Substitutions in a minibinder against a Phytophthora RxLR effector

The starting design was a 63-residue minibinder that laid two helices and their connecting loop against a largely helical face of a Phytophthora RxLR effector protein. All structures and outcomes described here were computed from models of the interface, and none was measured.

Target sequence: MQPAFRRNVNTQDIRATPPNPSTHQASTAVLSKRPKDLFELWHEYQIGCGDLKAAKDFTAIERGANKFACSRRKVFWDVVASLVRSGFTSDAAIDKVYSVYGRQLSVSSILVALRADRKNGGHPRLRV

Starting binder: VNLGEFDSDEEYVLEVLKYMAKELAEIIVKAGDKPSDDLISAFYNVSDAEDALERRIKRKAAQ

A model of the two together, with the target as the first chain:
């Protein structure tokens, strides 16, 4: 139950994880440069991509190293997470975001629009 | 001088930043699938400045 990111001090629970477990894990904490759609953007958050670590598992240091990209993508990750908590599947949540902004917009344009709408409490159709 | 509209120069600048960010976002959305990287950078620079100034104003108001 950690509401996590909005304490004034980033108190991320950086628990010691076992270094170098014997299983193959995505370990590189770098975000892909150009996710091609919102499904890939969400997949990189939850699962990762190839050798790239899932962004939800970044430590505070790793988020700091990716500060701008994480901050810009967080507006989308938070919207999808909120819809999923309210009962959507992740695919349905992502389809709802696309229905609001249009599938013709690039990922970058949708992130800009989401950030602009956040200033007014988020787009009405994305609040639950 | 119309100081009664804003409590400080900082609140006036905040409203200007909000307007600029909104206008930049509209330009970017109208570009569809290929907005300029420079426009995107301009939006984020203005939006980050807005957030920083708003945090400062809110911190001062809470003191």
């Amino acid at each position: 139950m950690q509401p996590a990111f909005r304490r004034n001090v980033n108190t991320q629970d950086i628990r010691a994880t076992p270094p170098n477990p014997s299983t193959h894990q995505a370990s590189t904490a770098v975000l892909s440069k150009r996710p091609k759609d919102l499904f890939e953007l969400w997949h990189e958050y939850q699962i990762g991509c190839g050798d790239l670590k899932a962004a939800k598992d970044f430590t505070a240091i790793e988020r700091g190293a990716n500060k701008f990209a994480c901050s810009r993508r967080k507006v989308f990750w938070d919207v999808v997470a909120s819809l999923v908590r309210s009962g959507f599947t992740s695919d349905a949540a992502i389809d709802k975001v696309y229905s609001v902004y249009g599938r013709q917009l690039s990922v970058s344009s949708i992130l800009v629009a989401l950030r602009a709408d956040r200033k007014n409490g988020g787009h009405p159709r994305l609040r639950v | 001088v119309n100081l009664g509209e804003f409590d400080s120069d900082e609140e006036y600048v905040l409203e200007v930043l909000k307007y600029m960010a909104k206008e930049l976002a509209e330009i970017i959305v109208k570009a569809g699938d290929k907005p300029s990287d420079d426009l995107i950078s301009a939006f984020y620079n203005v939006s980050d400045a807005e957030d920083a100034l708003e945090r400062r104003i809110k911190r001062k108001a809470a003191q």

From the binder's first helix, Ile28 lay against target Ser109 and Val112, and Val29 against target Leu105. In the loop, the Gly32 backbone hydrogen-bonded to target Ser109. The second helix brought Phe43 and Tyr44 onto target Val112 and Arg115, followed by Ser47, Asp48, Glu50 and Asp51, which faced the target's positively charged Arg115 and Lys119. Each trial made substitutions in the incumbent, the best design up to that point, and was compared with it.

Trial 1 combined K22Q in the first helix with D37Y in the second. Neither Lys22 nor Asp37 had a lasting contact with the target. With both adopted, the binder was predicted to bind more tightly, and the variant became the incumbent. Gln22 hydrogen-bonded to the backbone of target Ala116, and binder Phe43 also reached that alanine, although Gly32 lost its hydrogen bond. Tyr37 stayed clear of the target. A neutral amide may suit this positive surface better than lysine, but the substitutions were not tested separately.

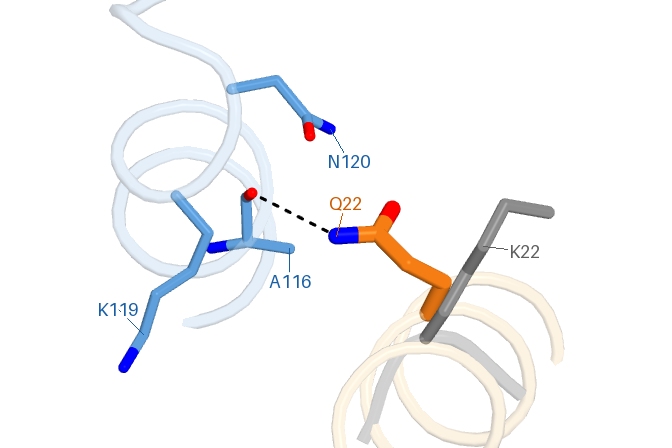
K22Q with target Ala116, Lys119 and Asn120; close-ups show the old side chain in gray, the new one in orange and target residues in blue. Here and below, any dashes link polar atoms that lie close in one sampled model; the description keeps to bonds found in a majority of the models.

Trial 2 paired Y44D with D51E. Tyr44 had rested on target Arg72, Val112 and Arg115, and Asp51 had formed salt bridges to Arg115 and Lys119. The variant's predicted affinity came out behind the incumbent's. Asp44 bridged to both arginines but left Val112, while Glu51 exchanged Lys119 for target Arg118. The new charge pairs may not have repaid the loss of an aromatic surface and of the Gln22 hydrogen bond.

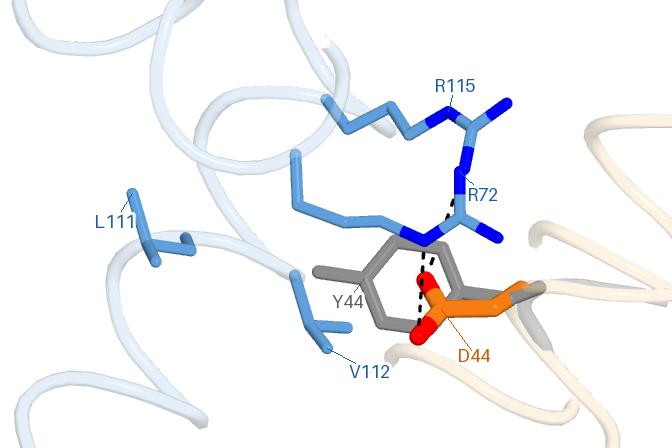
Y44D with target Arg72, Leu111, Val112 and Arg115.

Trial 3 introduced A25L and F43M. Ala25, in the first helix, had only grazed target Val112 and Ala116, whereas Phe43 covered both, along with Arg115. The pair was likely a setback. Leu25 settled against target Val112 and Ala113, but Met43 kept only Val112, and the Gln22 hydrogen bond disappeared. A flexible methionine may fill this patch less well than a flat ring.

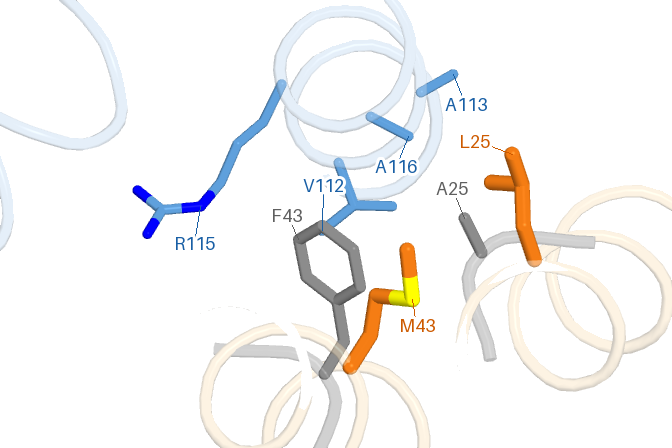
F43M and A25L with target Val112, Ala113, Arg115 and Ala116.

Trial 4 made I28L and P35I. Ile28 had contacted target Ser109 and Val112, and the loop residue Pro35 had brushed Ser106 and Ser109. The result was likely a far poorer binder than the incumbent. Both new residues lost Ser109, and binder Gln22 and Phe43 parted from target Ala116. Altered side-chain branching or a less rigid loop could have shifted the fit.

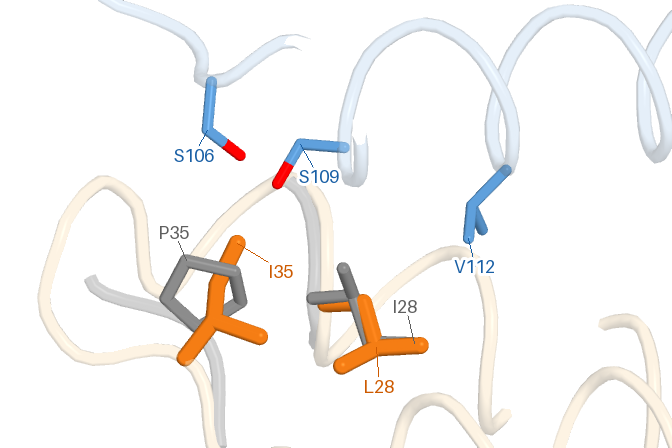
I28L and P35I with target Ser106, Ser109 and Val112.

Trial 5 replaced the neighboring aromatics over target Val112 and Arg115 through F43V and Y44E. The binder was then predicted to bind much more loosely. It could not be placed reliably on the target, so its contacts were unknown. Removing both rings plausibly stripped away the interface's nonpolar center.

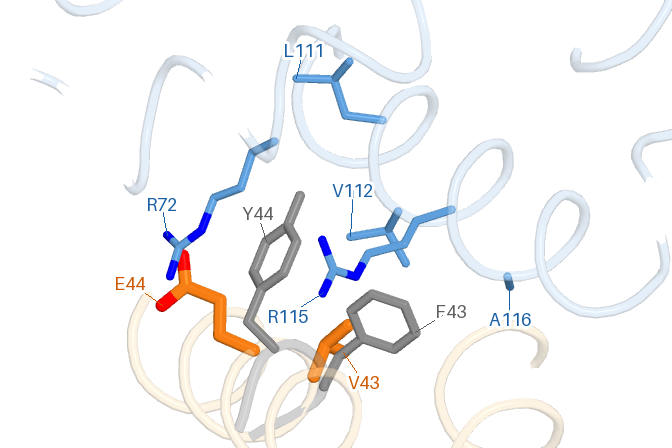
Y44E and F43V, laid onto the incumbent's pose, with target Arg72, Leu111, Val112, Arg115 and Ala116.

Trial 6 tested D51M alone, at the aspartate bridging target Arg115 and Lys119. Computed affinity fell behind the incumbent's. Met51 only skimmed target Arg115 and Arg118, and Gln22 lost its hydrogen bond. An uncharged side chain cannot form salt bridges, which probably explains the decline.

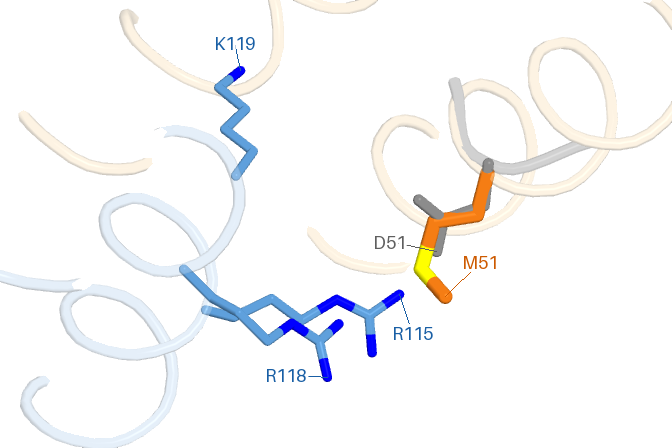
D51M with target Arg115, Arg118 and Lys119.

Trial 7 combined D48H and E50S. Asp48 had paired with target Arg115, and Glu50 with Lys119. This was likely a major setback, and no dependable binding arrangement emerged. Losing two negative charges opposite a positive patch is a reasonable explanation, though their separate shares were unresolved.

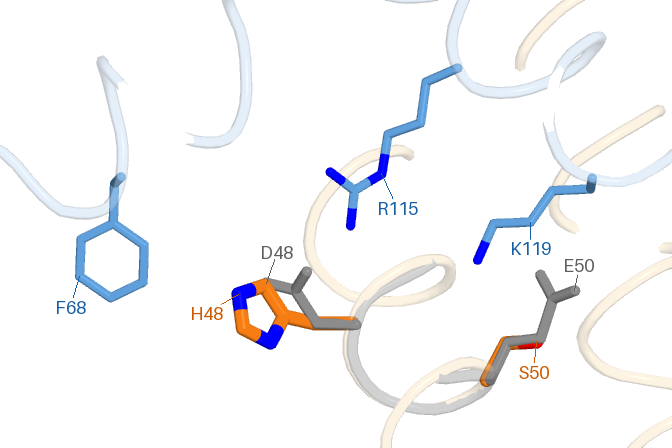
E50S and D48H, laid onto the incumbent's pose, with target Phe68, Arg115 and Lys119.

Trial 8 made G32S and Y44K. Gly32 had lightly contacted target Gln104, Leu105, Ser106 and Ser109, while Tyr44 lay against Val112 and the arginines Arg72 and Arg115. The variant was likely a much weaker binder, and its position on the target was uncertain. Lysine could be repelled by the arginines, and serine might strain a loop built around glycine.

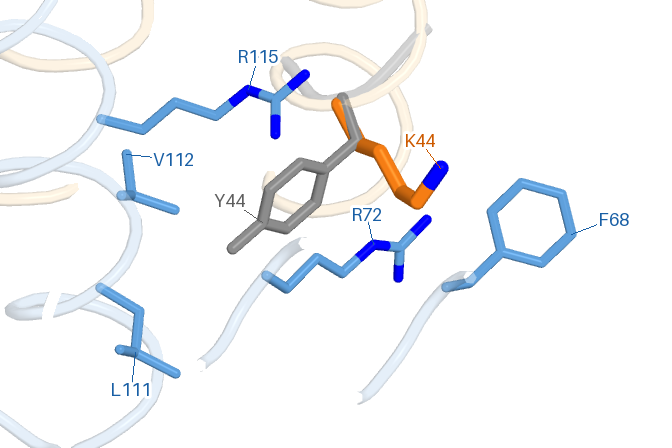
Y44K, laid onto the incumbent's pose, with target Phe68, Arg72, Leu111, Val112 and Arg115.

Trial 9 tested K18H at a first-helix lysine that had no persistent target contact. The binder was predicted to hold the target more tightly, and the variant became the incumbent, retaining Gln22 and Tyr37. His18 leaned on target Lys119 and hydrogen-bonded to Asn120. Binder Gln22 also bonded to Asn120, and binder Glu54 formed a salt bridge with Lys119. A compact, mostly neutral ring can presumably approach the target's lysine where another positive side chain would be repelled.

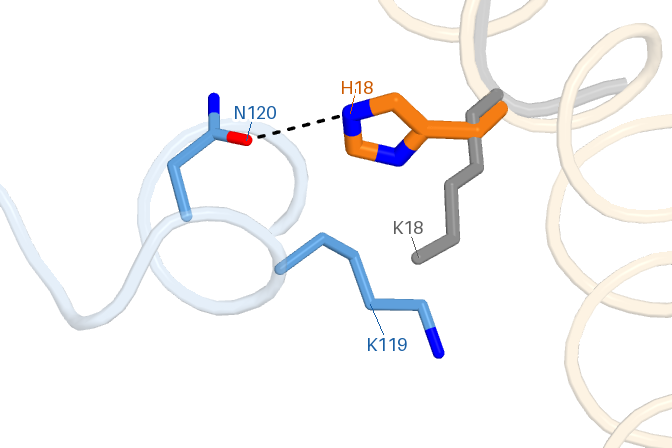
K18H with target Lys119 and Asn120.

Trial 10 combined F43H and Y44W, at the aromatics spanning target Arg72, Val112, Arg115 and Ala116. Predicted affinity trailed that of the new incumbent. Trp44 kept the tyrosine's partners and added target Leu111, but His43 held only Val112. The His18 hydrogen bond and Asp48 salt bridge were also lost. The larger ring at 44 apparently did not offset these losses.

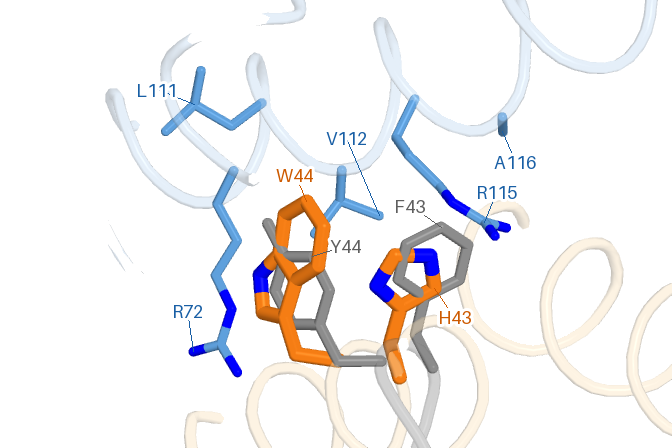
Y44W and F43H with target Arg72, Leu111, Val112, Arg115 and Ala116.

Trial 11 joined Y37D to F43H. Tyr37 had made no regular target contact, while Phe43 lay across Val112, Arg115 and Ala116. The combination was likely a large step backward. Asp37 gained a salt bridge to target Arg34, yet His43 again kept only Val112, and binder His18 left target Lys119. The contacts did not fully explain the size of the loss.

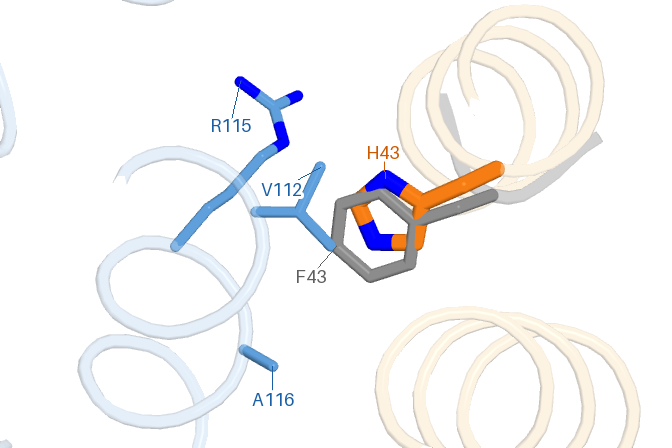
F43H with target Val112, Arg115 and Ala116.

Trial 12 coupled F43H with S47A, changing two residues that met target Arg115, the serine through a hydrogen bond. This was likely a far poorer binder. Ala47 stayed against Arg115 and bonded to it through the backbone, but binder His43 and Tyr44 both lost that arginine, and His18 lost its bond to target Asn120. Thinner cover over Arg115 may have contributed.

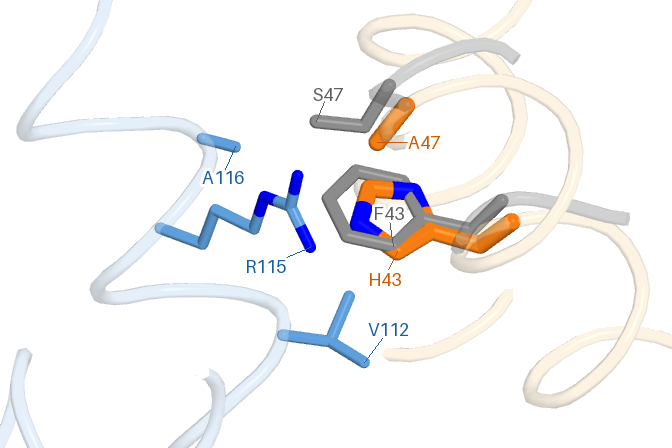
F43H and S47A with target Val112, Arg115 and Ala116.

Trial 13 isolated F43H, replacing the ring that covered target Val112, Arg115 and Ala116. The binder was predicted to bind more loosely, by less than in the two preceding trials. His43 retained only Val112, and binder His18 lost both target Lys119 and Asn120. The smaller, more polar ring probably matched this patch poorly.

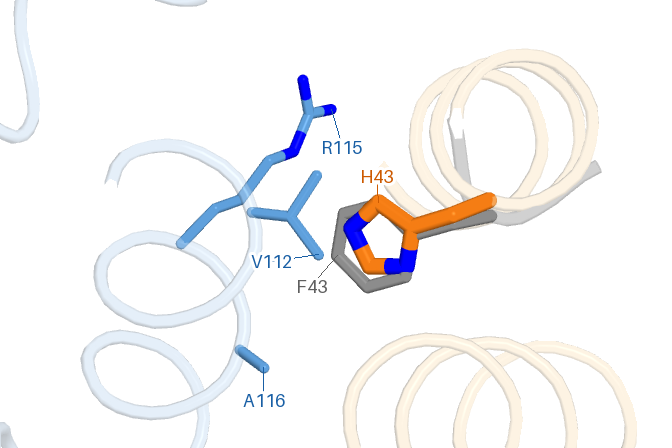
F43H with target Val112, Arg115 and Ala116.

Trial 14 made D33G and S47A. Asp33, in the loop, had just reached target Gln104, and Ser47 had hydrogen-bonded to Arg115. Predicted affinity came out about even, so the incumbent was kept. Gly33 lightly met target Gln104, Leu105 and Ser106, and Ala47 bonded to Arg115 through its backbone. Neither original side chain appeared essential.

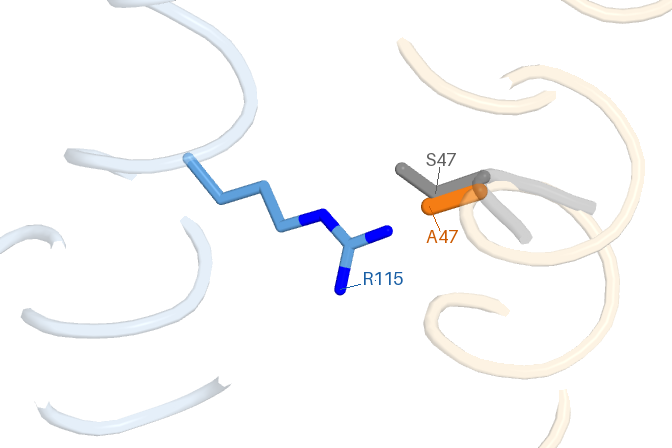
S47A with target Arg115.

Trial 15 introduced F43L and E50L. Phe43 had covered target Val112, Arg115 and Ala116, and Glu50 had lain along Lys119. The pair was likely a severe setback, with no trustworthy placement of the binder. Losing both the ring and a negative charge near the target's lysine could account for this.

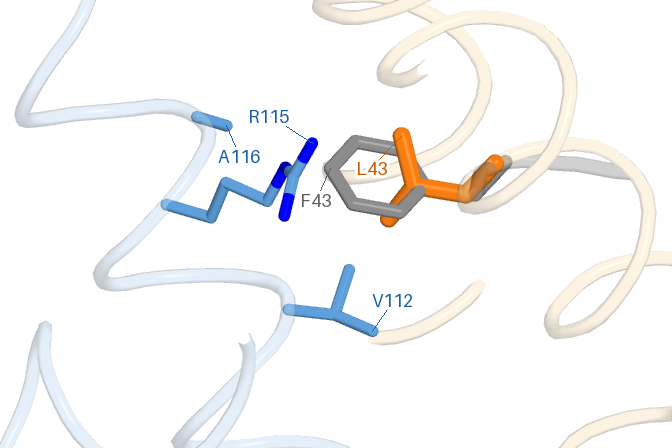
F43L, laid onto the incumbent's pose, with target Val112, Arg115 and Ala116.

Trial 16 tested S47A alone, removing the hydroxyl beside target Arg115. The variant was likely on par with the incumbent and was not carried forward. Ala47 again made a backbone hydrogen bond, while binder His18 left target Lys119 and Tyr44 left Arg115. The hydroxyl therefore seemed dispensable, at least with Phe43 present.

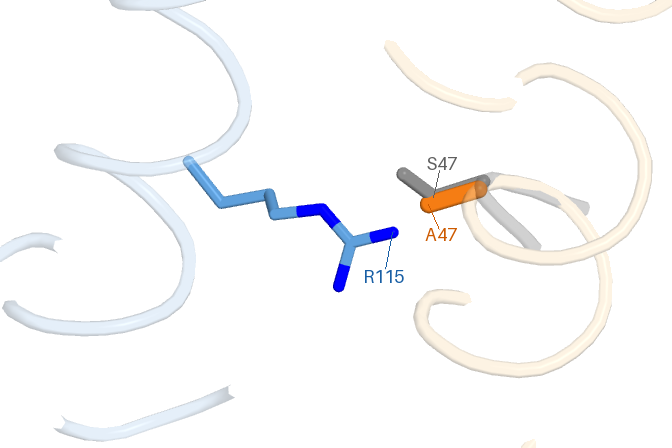
S47A with target Arg115.

Trial 17 combined H18R and S47M. His18 had engaged target Lys119 and Asn120, and Ser47 had bonded to Arg115. The binder was predicted to bind far more loosely. Arg18, like the original lysine, found no stable partner, and Gln22 lost its hydrogen bonds. Met47 touched Arg115 without bonding to it. Positive charge at 18, bulk at 47, or both may have been responsible.

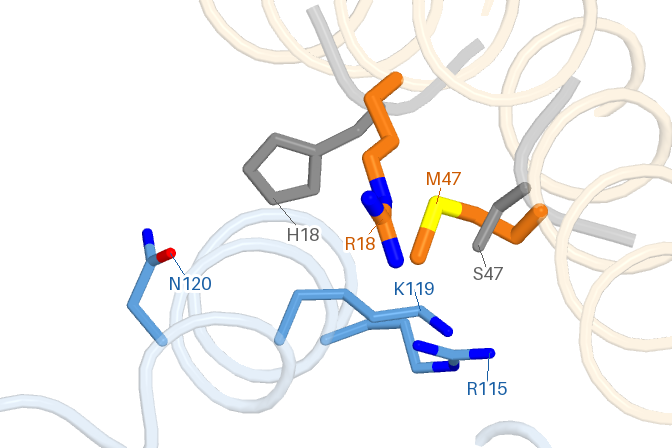
S47M and H18R with target Arg115, Lys119 and Asn120.

Trial 18 tested I40Q at a second-helix isoleucine that rested on target Val112 in the incumbent. Computed affinity came out lower. Gln40 hydrogen-bonded to target Ser108 instead, which apparently did not make up for the lost nonpolar contact.

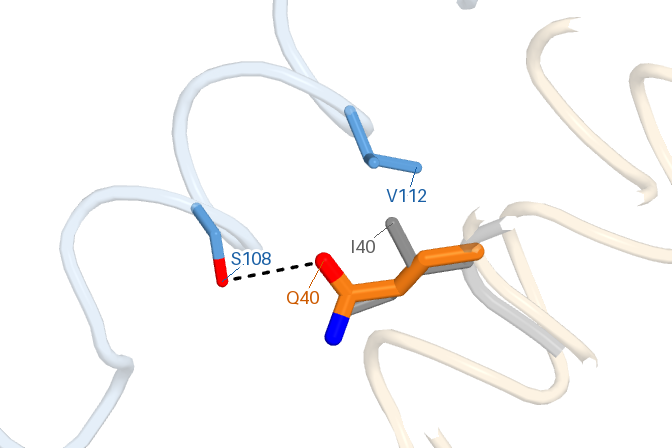
I40Q with target Ser108 and Val112.

The best design overall was the trial 9 variant, carrying K18H, K22Q and D37Y. It was predicted to bind more tightly than the starting design, and its interface was modelled with confidence.

Final binder: VNLGEFDSDEEYVLEVLHYMAQELAEIIVKAGDKPSYDLISAFYNVSDAEDALERRIKRKAAQ

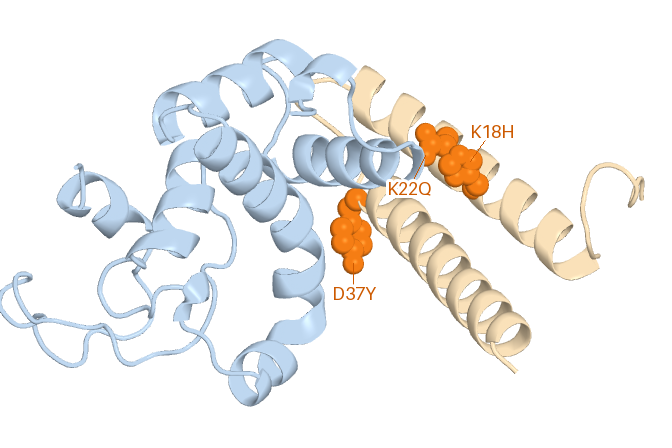
The whole final complex, with the target in pale blue, the binder in pale orange and side chains that differ from the start as orange spheres.

The predictions favored a nonpolar center around target Val112, built from binder Ile28, Ile40, Phe43 and Tyr44, with Val29 against target Leu105. Every variant lacking Phe43 fared worse, as did every variant lacking Tyr44, although 44 was never changed alone. Opposite target Arg115 and Lys119, they favored acidic side chains at binder positions 48, 50, 51 and 54, with the most direct evidence for Asp51. Position 47 accepted a small residue, either serine or alanine. Near target Ala116 and Asn120, neutral hydrogen-bonding residues, His18 and Gln22, were preferred to the original lysines. The changes to avoid were adding positive charge near the target's arginines and lysine, removing the acids that face them, and trading nonpolar contact with Val112 for a hydrogen bond or salt bridge.